# Mutating a minibinder against a bacterial ferredoxin domain protein

The target is a bacterial (2Fe-2S) ferredoxin domain-containing protein.

Target sequence: MNLEQLKQLKEKAQKQIALRESGKKYRVVVSMGTSGIAAGAREVMKTMLDELEKRGIESVEVAVTGEIGMVDAEPVVRVEEAGGEKTTYAKVNPEIARQIVVEHLEKGKKVESVAVGKAKEQE

Starting binder sequence: SLSPGQRLFITIMRAPEVVAEIARELEKIEDPTESDLLRVFQEVMEKYKDDRPLHEHAIVLGADAIERQIDALRRRLAAQ

Predicted structure:
Amino acid sequence: MNLEQLKQLKEKAQKQIALRESGKKYRVVVSMGTSGIAAGAREVMKTMLDELEKRGIESVEVAVTGEIGMVDAEPVVRVEEAGGEKTTYAKVNPEIARQIVVEHLEKGKKVESVAVGKAKEQE
Amino acid sequence: SLSPGQRLFITIMRAPEVVAEIARELEKIEDPTESDLLRVFQEVMEKYKDDRPLHEHAIVLGADAIERQIDALRRRLAAQ
């Protein structure tokens, strides 16, 4: 293989990822840096994925991010909506993670008691 | 077998590890050429071809890493 073939392979993979993710209503980002994992972020992510599957919710993309500098707030879960609105949830545990799926991702209603404020569109 | 959620979790956590595997294989080659970089990338990616989400994410991350190494190698050679 040569460099041009590498670039074409990358472009093809990017298009296939984009097709798989198309039509998603929400993007959920879980902080998975060392401090986030120590605070239980893996269990939070597993709970959210299991609940999404149990409920047959296919409109949600789940992703992870590394260290975010919010150590006292971890585990952090950010919900990004197709319309651009972003909601940040702090100190998320498995029960709160289930509530986020049921209320926010399925019903469209923020879990206000856990939200730490809105992040504006990042740019 | 794994649930769809468990497979997604594995994919997200494993793509950087596949790229690290490329780096480890490259460490076995003294002074690798551009052809060595591309061959090792292809050999490692072939191992994961049947896990489409992992394969696709690893290709994107791995190709970025290989492109940067090729650029660095070409700059070094051009300075000679």

All structures and changes in binding described here come from computation, not from experiment.

## 1. What does L38F+P53Y+V60D do to the starting design?

Computed binding goes down. In the starting binder, Leu38 on helix 2 rests against the target's Met1, Asn2 and Leu6. On helix 3, Pro53 grazes target Arg20, and Val60 meets target Ala13 and Gln14. The variant cannot be placed reliably, so its contacts are unknown. A charged aspartate may suit Val60's close packing poorly, but any of the three mutations could be responsible.

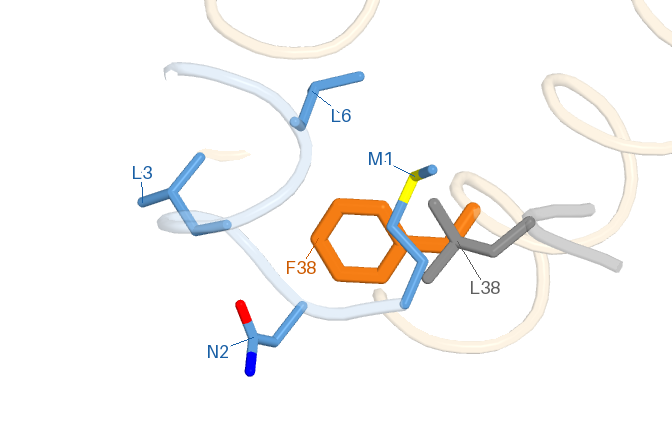
L38F is shown near target Met1, Asn2, Leu3 and Leu6, with the old side chain gray, the new one orange and the target's residues blue. Here and below, any dashes link polar atoms that lie close in one sampled model; the text counts only contacts that most of the models share.

## 2. How does P53I+A63Q fare?

It lowers computed binding and leaves the binder's position uncertain. Ala63, on binder helix 3, tucks its methyl group against target Leu6 and Lys10. Glutamine may be too long for that space, though its effect cannot be separated from that of replacing Pro53.

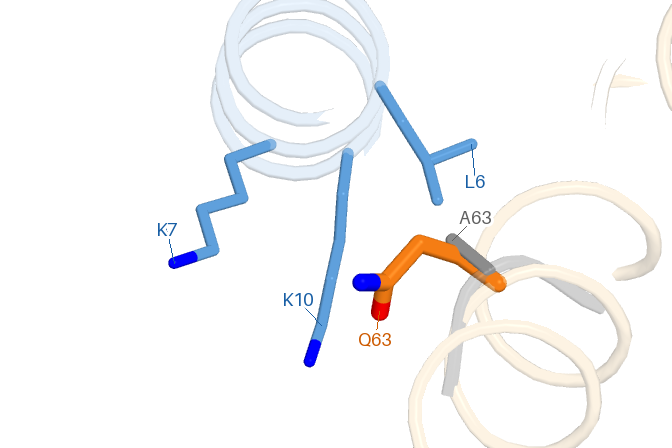
A63Q is overlaid on the earlier pose beside target Leu6, Lys7 and Lys10.

## 3. What happens with two aromatic rings, I59Y+A63F?

Computed binding falls. The binder's Ile59 ordinarily sits against target Leu9 and Ala13, one helical turn from its own Ala63. No dependable model of the new complex emerges, but two bulky rings here could plausibly hold the helices apart.

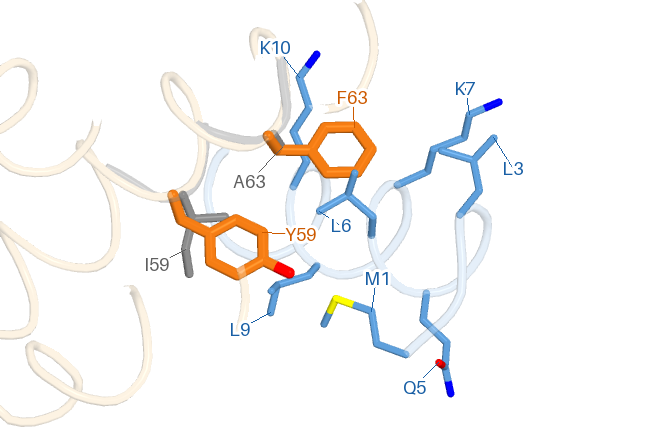
I59Y+A63F is overlaid on the earlier pose near target Leu6, Leu9 and Lys10.

## 4. What does A63L do alone?

Computed binding drops, and the binding arrangement becomes unclear. Leucine is nonpolar like alanine, so size is the likelier problem beside target Leu6 and Lys10. A snug space would also fit the results for the variants carrying glutamine or phenylalanine here.

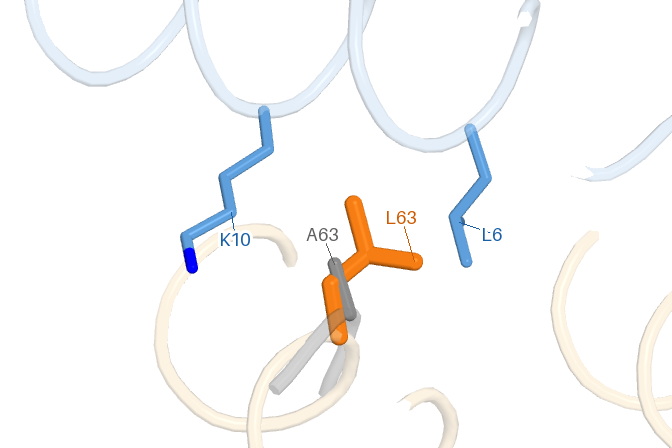
A63L is superimposed on the earlier pose with target Leu6 and Lys10.

## 5. Where does Q42V+P53Q+I59V lead?

It leads to lower computed binding. The binder's Gln42, on helix 2, lies against target Met1, while Ile59 reaches target Leu9 and Ala13. Valine shortens both side chains and may loosen that fit. With no trustworthy pose, and Pro53 also replaced, the cause stays open.

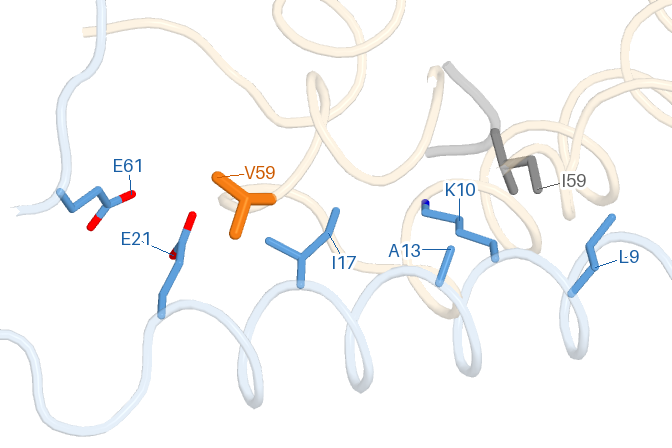
I59V is set onto the earlier pose near target Leu9, Lys10 and Ala13.

## 6. What is the effect of E56Q?

Computed binding goes up. Glu56, on binder helix 3, forms a salt bridge with target Arg20 and leans on target Gln16 and Ile17. Glutamine keeps the Ile17 contact and makes hydrogen bonds to both Gln16 and Arg20. Its amide can donate as well as accept hydrogen bonds, which may make up for the lost charge. This becomes the best design so far.

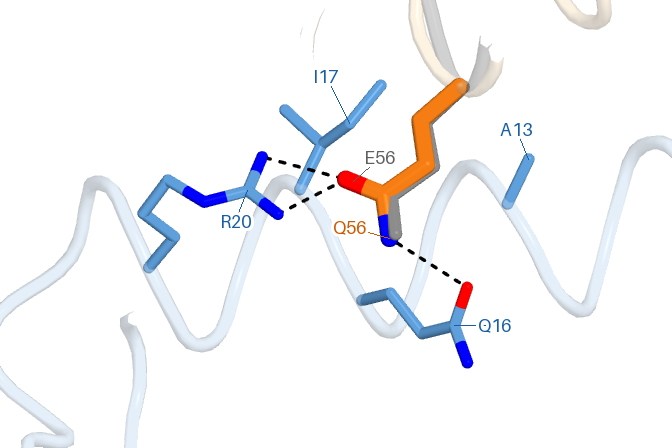
E56Q appears with target Gln16, Ile17 and Arg20, the old binder overlaid on the new pose.

## 7. With Gln56 in place, what does R52Y do?

It brings computed binding down. The binder's Arg52, on helix 3, only brushes target Gln16, Arg20 and Gly84, whereas tyrosine makes a hydrogen bond to Arg20. That looks like a useful exchange, so the contacts do not explain the loss.

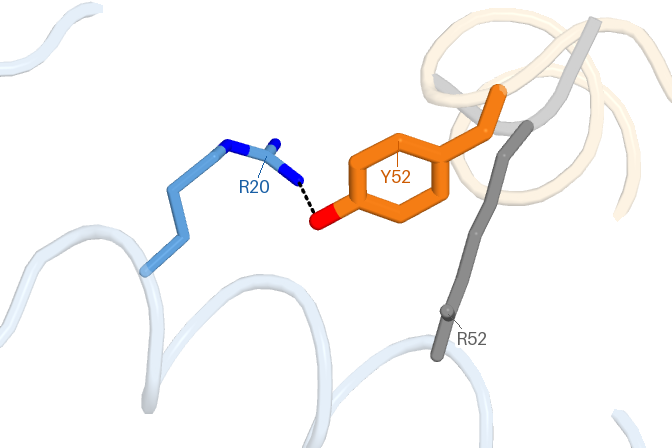
R52Y appears beside target Arg20, the old binder overlaid on the new pose.

## 8. How does the design respond to M45I?

Its computed binding declines. The binder's Met45, on helix 2, has no lasting contact with the target, and isoleucine only just reaches target Leu9. A side chain that branches close to the backbone may disturb the binder's own helix packing.

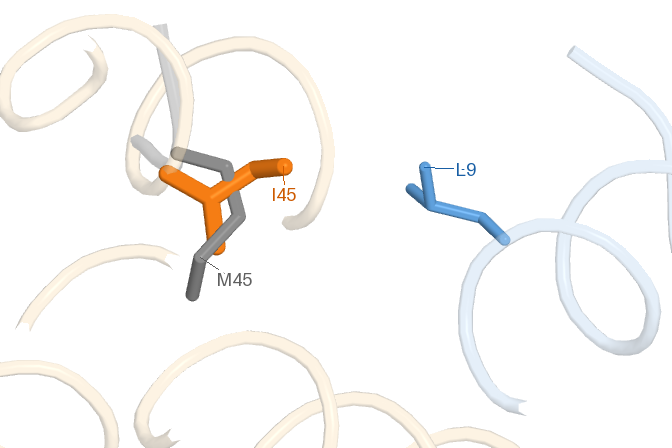
M45I is shown in the new pose next to target Leu9.

## 9. What comes of Q56Y+H57Y?

Computed binding goes down, with no clear placement for the variant. These neighbors on binder helix 3 both touch target Ile17 in the best design so far, and Gln56 makes hydrogen bonds to target Gln16 and Arg20. Two tyrosines may break those bonds or crowd the patch.

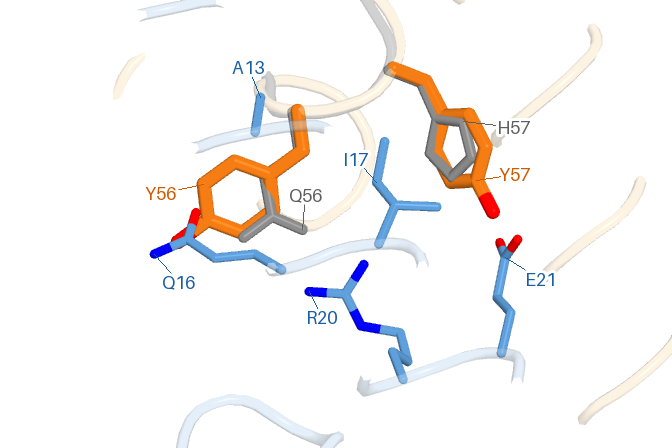
Q56Y+H57Y is overlaid on the earlier pose near target Gln16, Ile17 and Arg20.

## 10. What about V60I+E67Q?

Computed binding falls sharply. Before the mutations, binder Val60 fits against target Ala13 and Gln14. Farther along helix 3, binder Glu67 touches target Lys7 and forms a salt bridge with target Lys10. The variant cannot be positioned with confidence, and either the added bulk or the missing charge could matter.

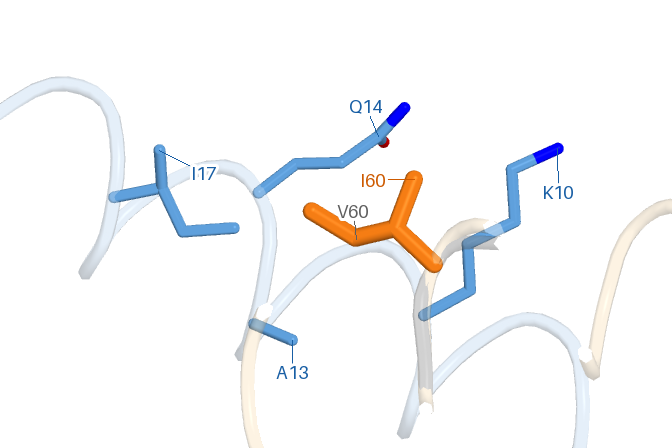
V60I is set onto the earlier pose among target Lys10, Ala13, Gln14 and Ile17.

## 11. What does E67Q do by itself?

Computed binding goes down. The binder's Gln67 gives up the contacts with target Lys7 and Lys10 and merely skims target Leu3 and Leu6, suggesting that the negative charge is useful here. The loss is smaller than in trial 10, so V60I probably adds a cost of its own in that pair.

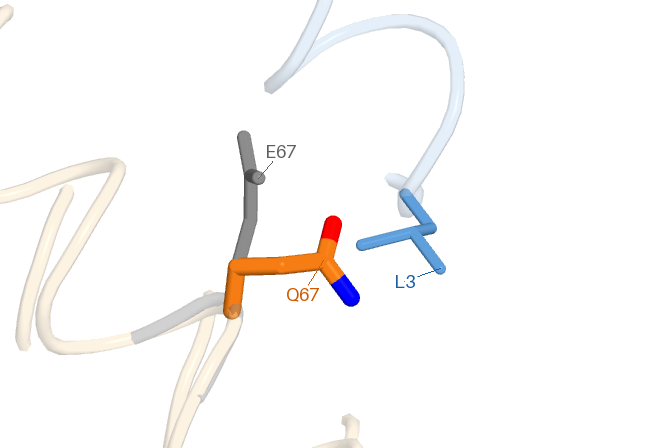
E67Q is shown in the new pose beside target Leu3.

## 12. How does P16L+V18I+Q56E turn out?

Computed binding rises greatly. On binder helix 1, Pro16 makes no steady contact, but leucine reaches target Met32 and Ile37, a nonpolar patch suited to its side chain. Position 18 stays out of the interface. The restored Glu56 trades glutamine's hydrogen bonds for the salt bridge with target Arg20. Elsewhere, binder Leu8 now meets target Met45 and Val62, and binder Arg68 meets target Glu67.

The extra packing along helix 1 is a plausible explanation, especially as trial 6 favors glutamine at position 56, but no single mutation can be credited. All three carry forward in the best design so far.

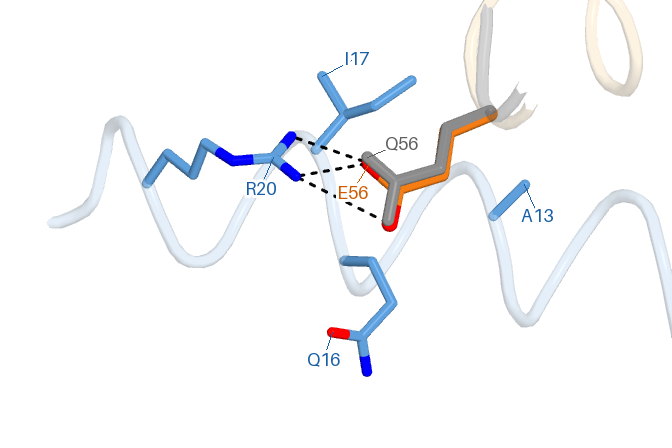
Q56E appears with target Gln16, Ile17 and Arg20, the old binder overlaid on the new pose.

## 13. What follows from F9Q+R52E?

Computed binding drops steeply. Phe9, on binder helix 1, spans target Met45, Lys46 and Leu49. Glutamine keeps the last two but loses Met45, as does binder Leu8. Meanwhile, binder Glu52 replaces a like-charge encounter with target Arg20 by a salt bridge. The lost nonpolar packing may outweigh that attraction, although the mutations are not tested separately.

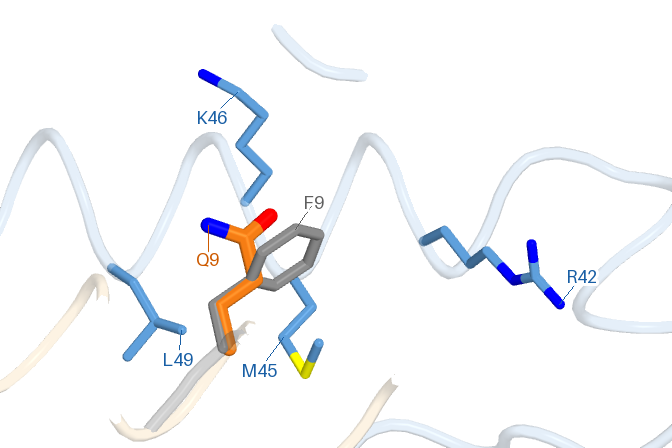
F9Q is shown with target Arg42, Met45, Lys46 and Leu49.

## 14. What does I12R+H57L+V60Y do?

It sends computed binding far down, and no reliable pose is found. Binder Ile12, on helix 1, normally covers target Met45 and Val64, a greasy surface that seems ill suited to arginine. On helix 3, the other mutations replace His57 beside target Ile17 and put a large ring where Val60 meets target Ala13 and Gln14. Each could contribute.

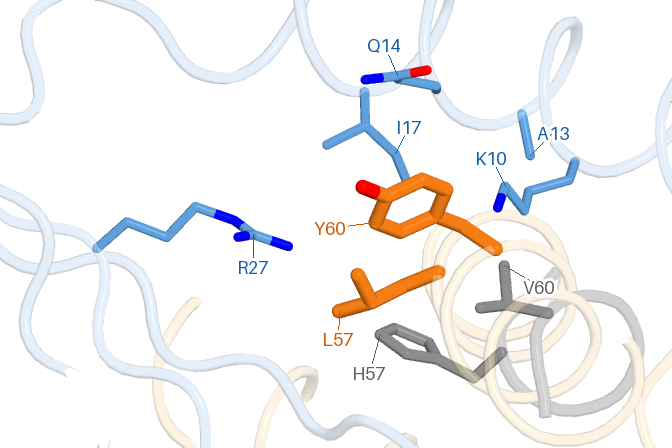
H57L+V60Y is shown near target Ala13, Gln14 and Ile17.

## 15. How does L38Q compare with the best design so far?

Its computed binding is lower. Binder Leu38 contacts target Met1, Asn2 and Leu6, but glutamine holds only Met1, adding a hydrogen bond to its backbone. Binder Glu67 also loses its salt bridge with target Lys10 while gaining contact with target Leu3. The new hydrogen bond apparently cannot replace leucine's broader fit.

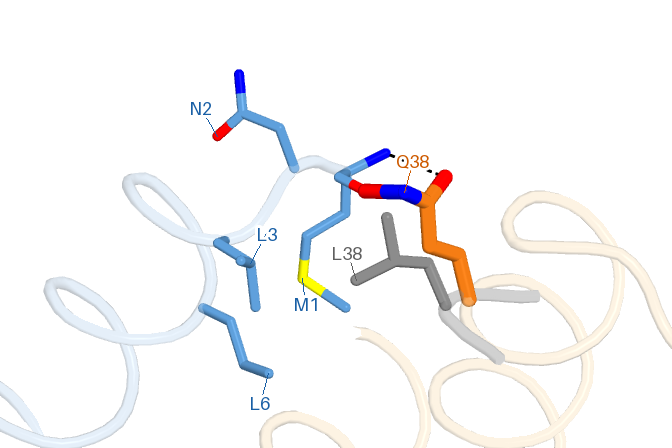
L38Q is drawn beside target Met1, Asn2, Leu3 and Leu6.

## 16. What happens with two alanines, L8A+E67A?

Computed binding goes down by a large margin. At binder position 8, alanine no longer reaches target Met45 and Val62. At position 67, it loses target Lys7 and the Lys10 salt bridge, only grazing Leu3 and Leu6. Binder Ser3 gains packing against target Glu53, but that seems too little to offset losses on two helices.

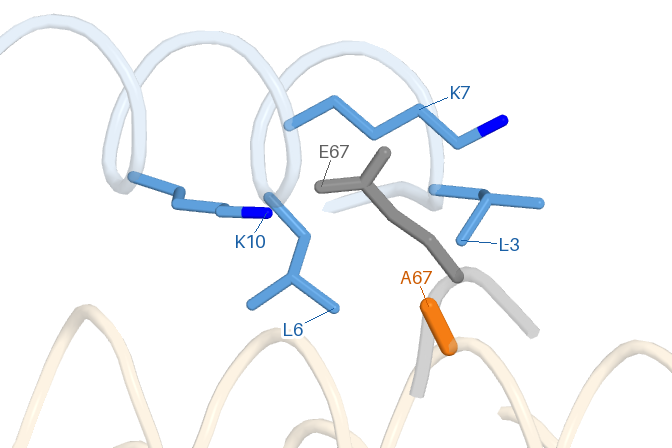
E67A is shown with target Leu3, Leu6, Lys7 and Lys10.

## 17. What is the result of M13Y+L38V+R52K?

The result is a large fall in computed binding. Met13, on binder helix 1, lies along target Arg42, which tyrosine hardly reaches. Binder Val38 keeps target Met1 but loses Asn2 and Leu6, much as glutamine does. Binder Lys52 has only a faint contact with target Arg20, and binder Asp64 comes against the target's similarly charged Glu67. Thinner packing in two places may account for much of the loss.

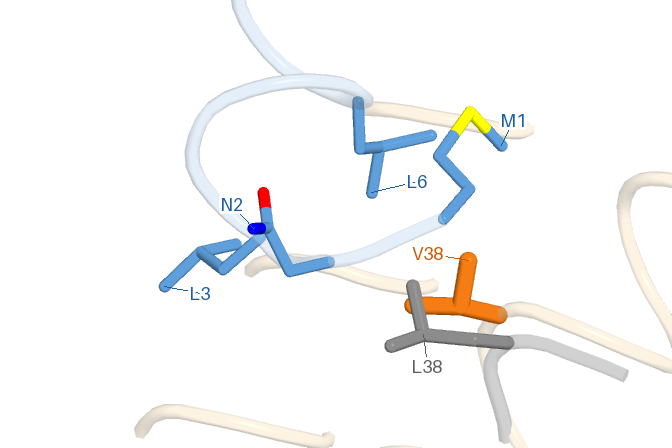
L38V is drawn near target Met1, Asn2, Leu3 and Leu6.

## 18. What do the charge reversals R52E+R68E do?

Computed binding goes up, and both mutations are kept. Binder Arg52 sits near the target's positive Arg20, whereas Glu52 touches it lightly, without the salt bridge of trial 13. Binder Arg68, also on helix 3, rests against target Glu67, while Glu68 just brushes target Ile68. Binder Asp64 ends up near the like charge of target Glu67.

A negative charge near Arg20 may help, since simply removing the positive one with tyrosine does not. Still, the contacts explain this gain only partly, and neither mutation is isolated.

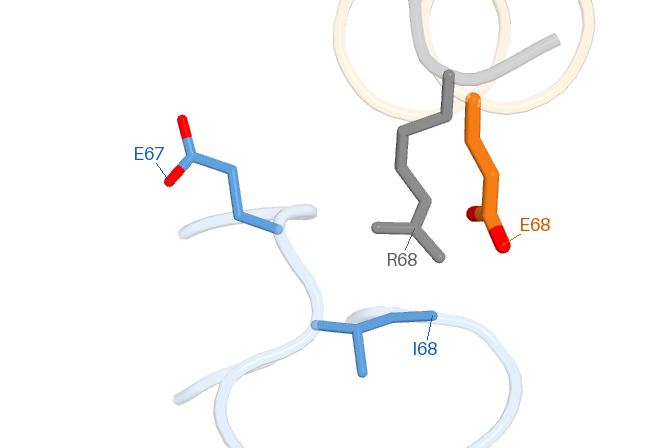
R68E is shown beside target Glu67 and Ile68.

## Which design comes out best?

The best is the design from trial 18, which differs from the start by P16L+V18I+R52E+R68E. Its computed binding is far higher than the starting design's, and its interface is modelled with confidence.

Final binder sequence: SLSPGQRLFITIMRALEIVAEIARELEKIEDPTESDLLRVFQEVMEKYKDDEPLHEHAIVLGADAIEEQIDALRRRLAAQ

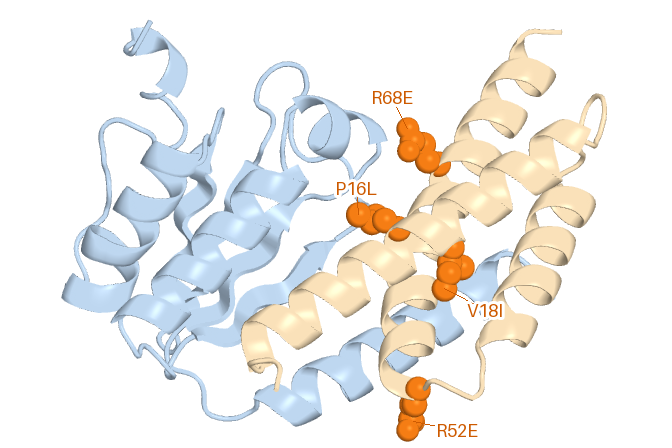
The whole final complex has the target in pale blue and the binder in pale orange, with side chains that differ from the start as orange spheres.

## What does this target want from a binder?

The predictions favor nonpolar side chains on two surfaces. On binder helix 1, Leu8, Phe9 and Ile12 gather around target Met45, Met13 lies along target Arg42, and Leu16 covers target Met32 and Ile37. On helices 2 and 3, the binder's Leu38, Phe41, Ile59, Val60, Ala63, Ile66 and Ile70 line the target's N-terminal helix. Size appears important there, with alanine preferred at position 63 and valine at 60.

Among polar contacts, the predictions favor acidic Asp64 and Glu67 on the binder facing target Lys10. Binder position 56 engages target Arg20 as glutamate or glutamine, with glutamine ahead in the only direct comparison. Glutamates at binder positions 52 and 68 are favored as a pair.

The predictions argue against enlarging binder Ala63, neutralizing binder Glu67 or trading Leu38's packing for a hydrogen bond. Variants that shrink the nonpolar contacts of helix 1 or make them polar also fare much worse, though that evidence comes only from combined mutations.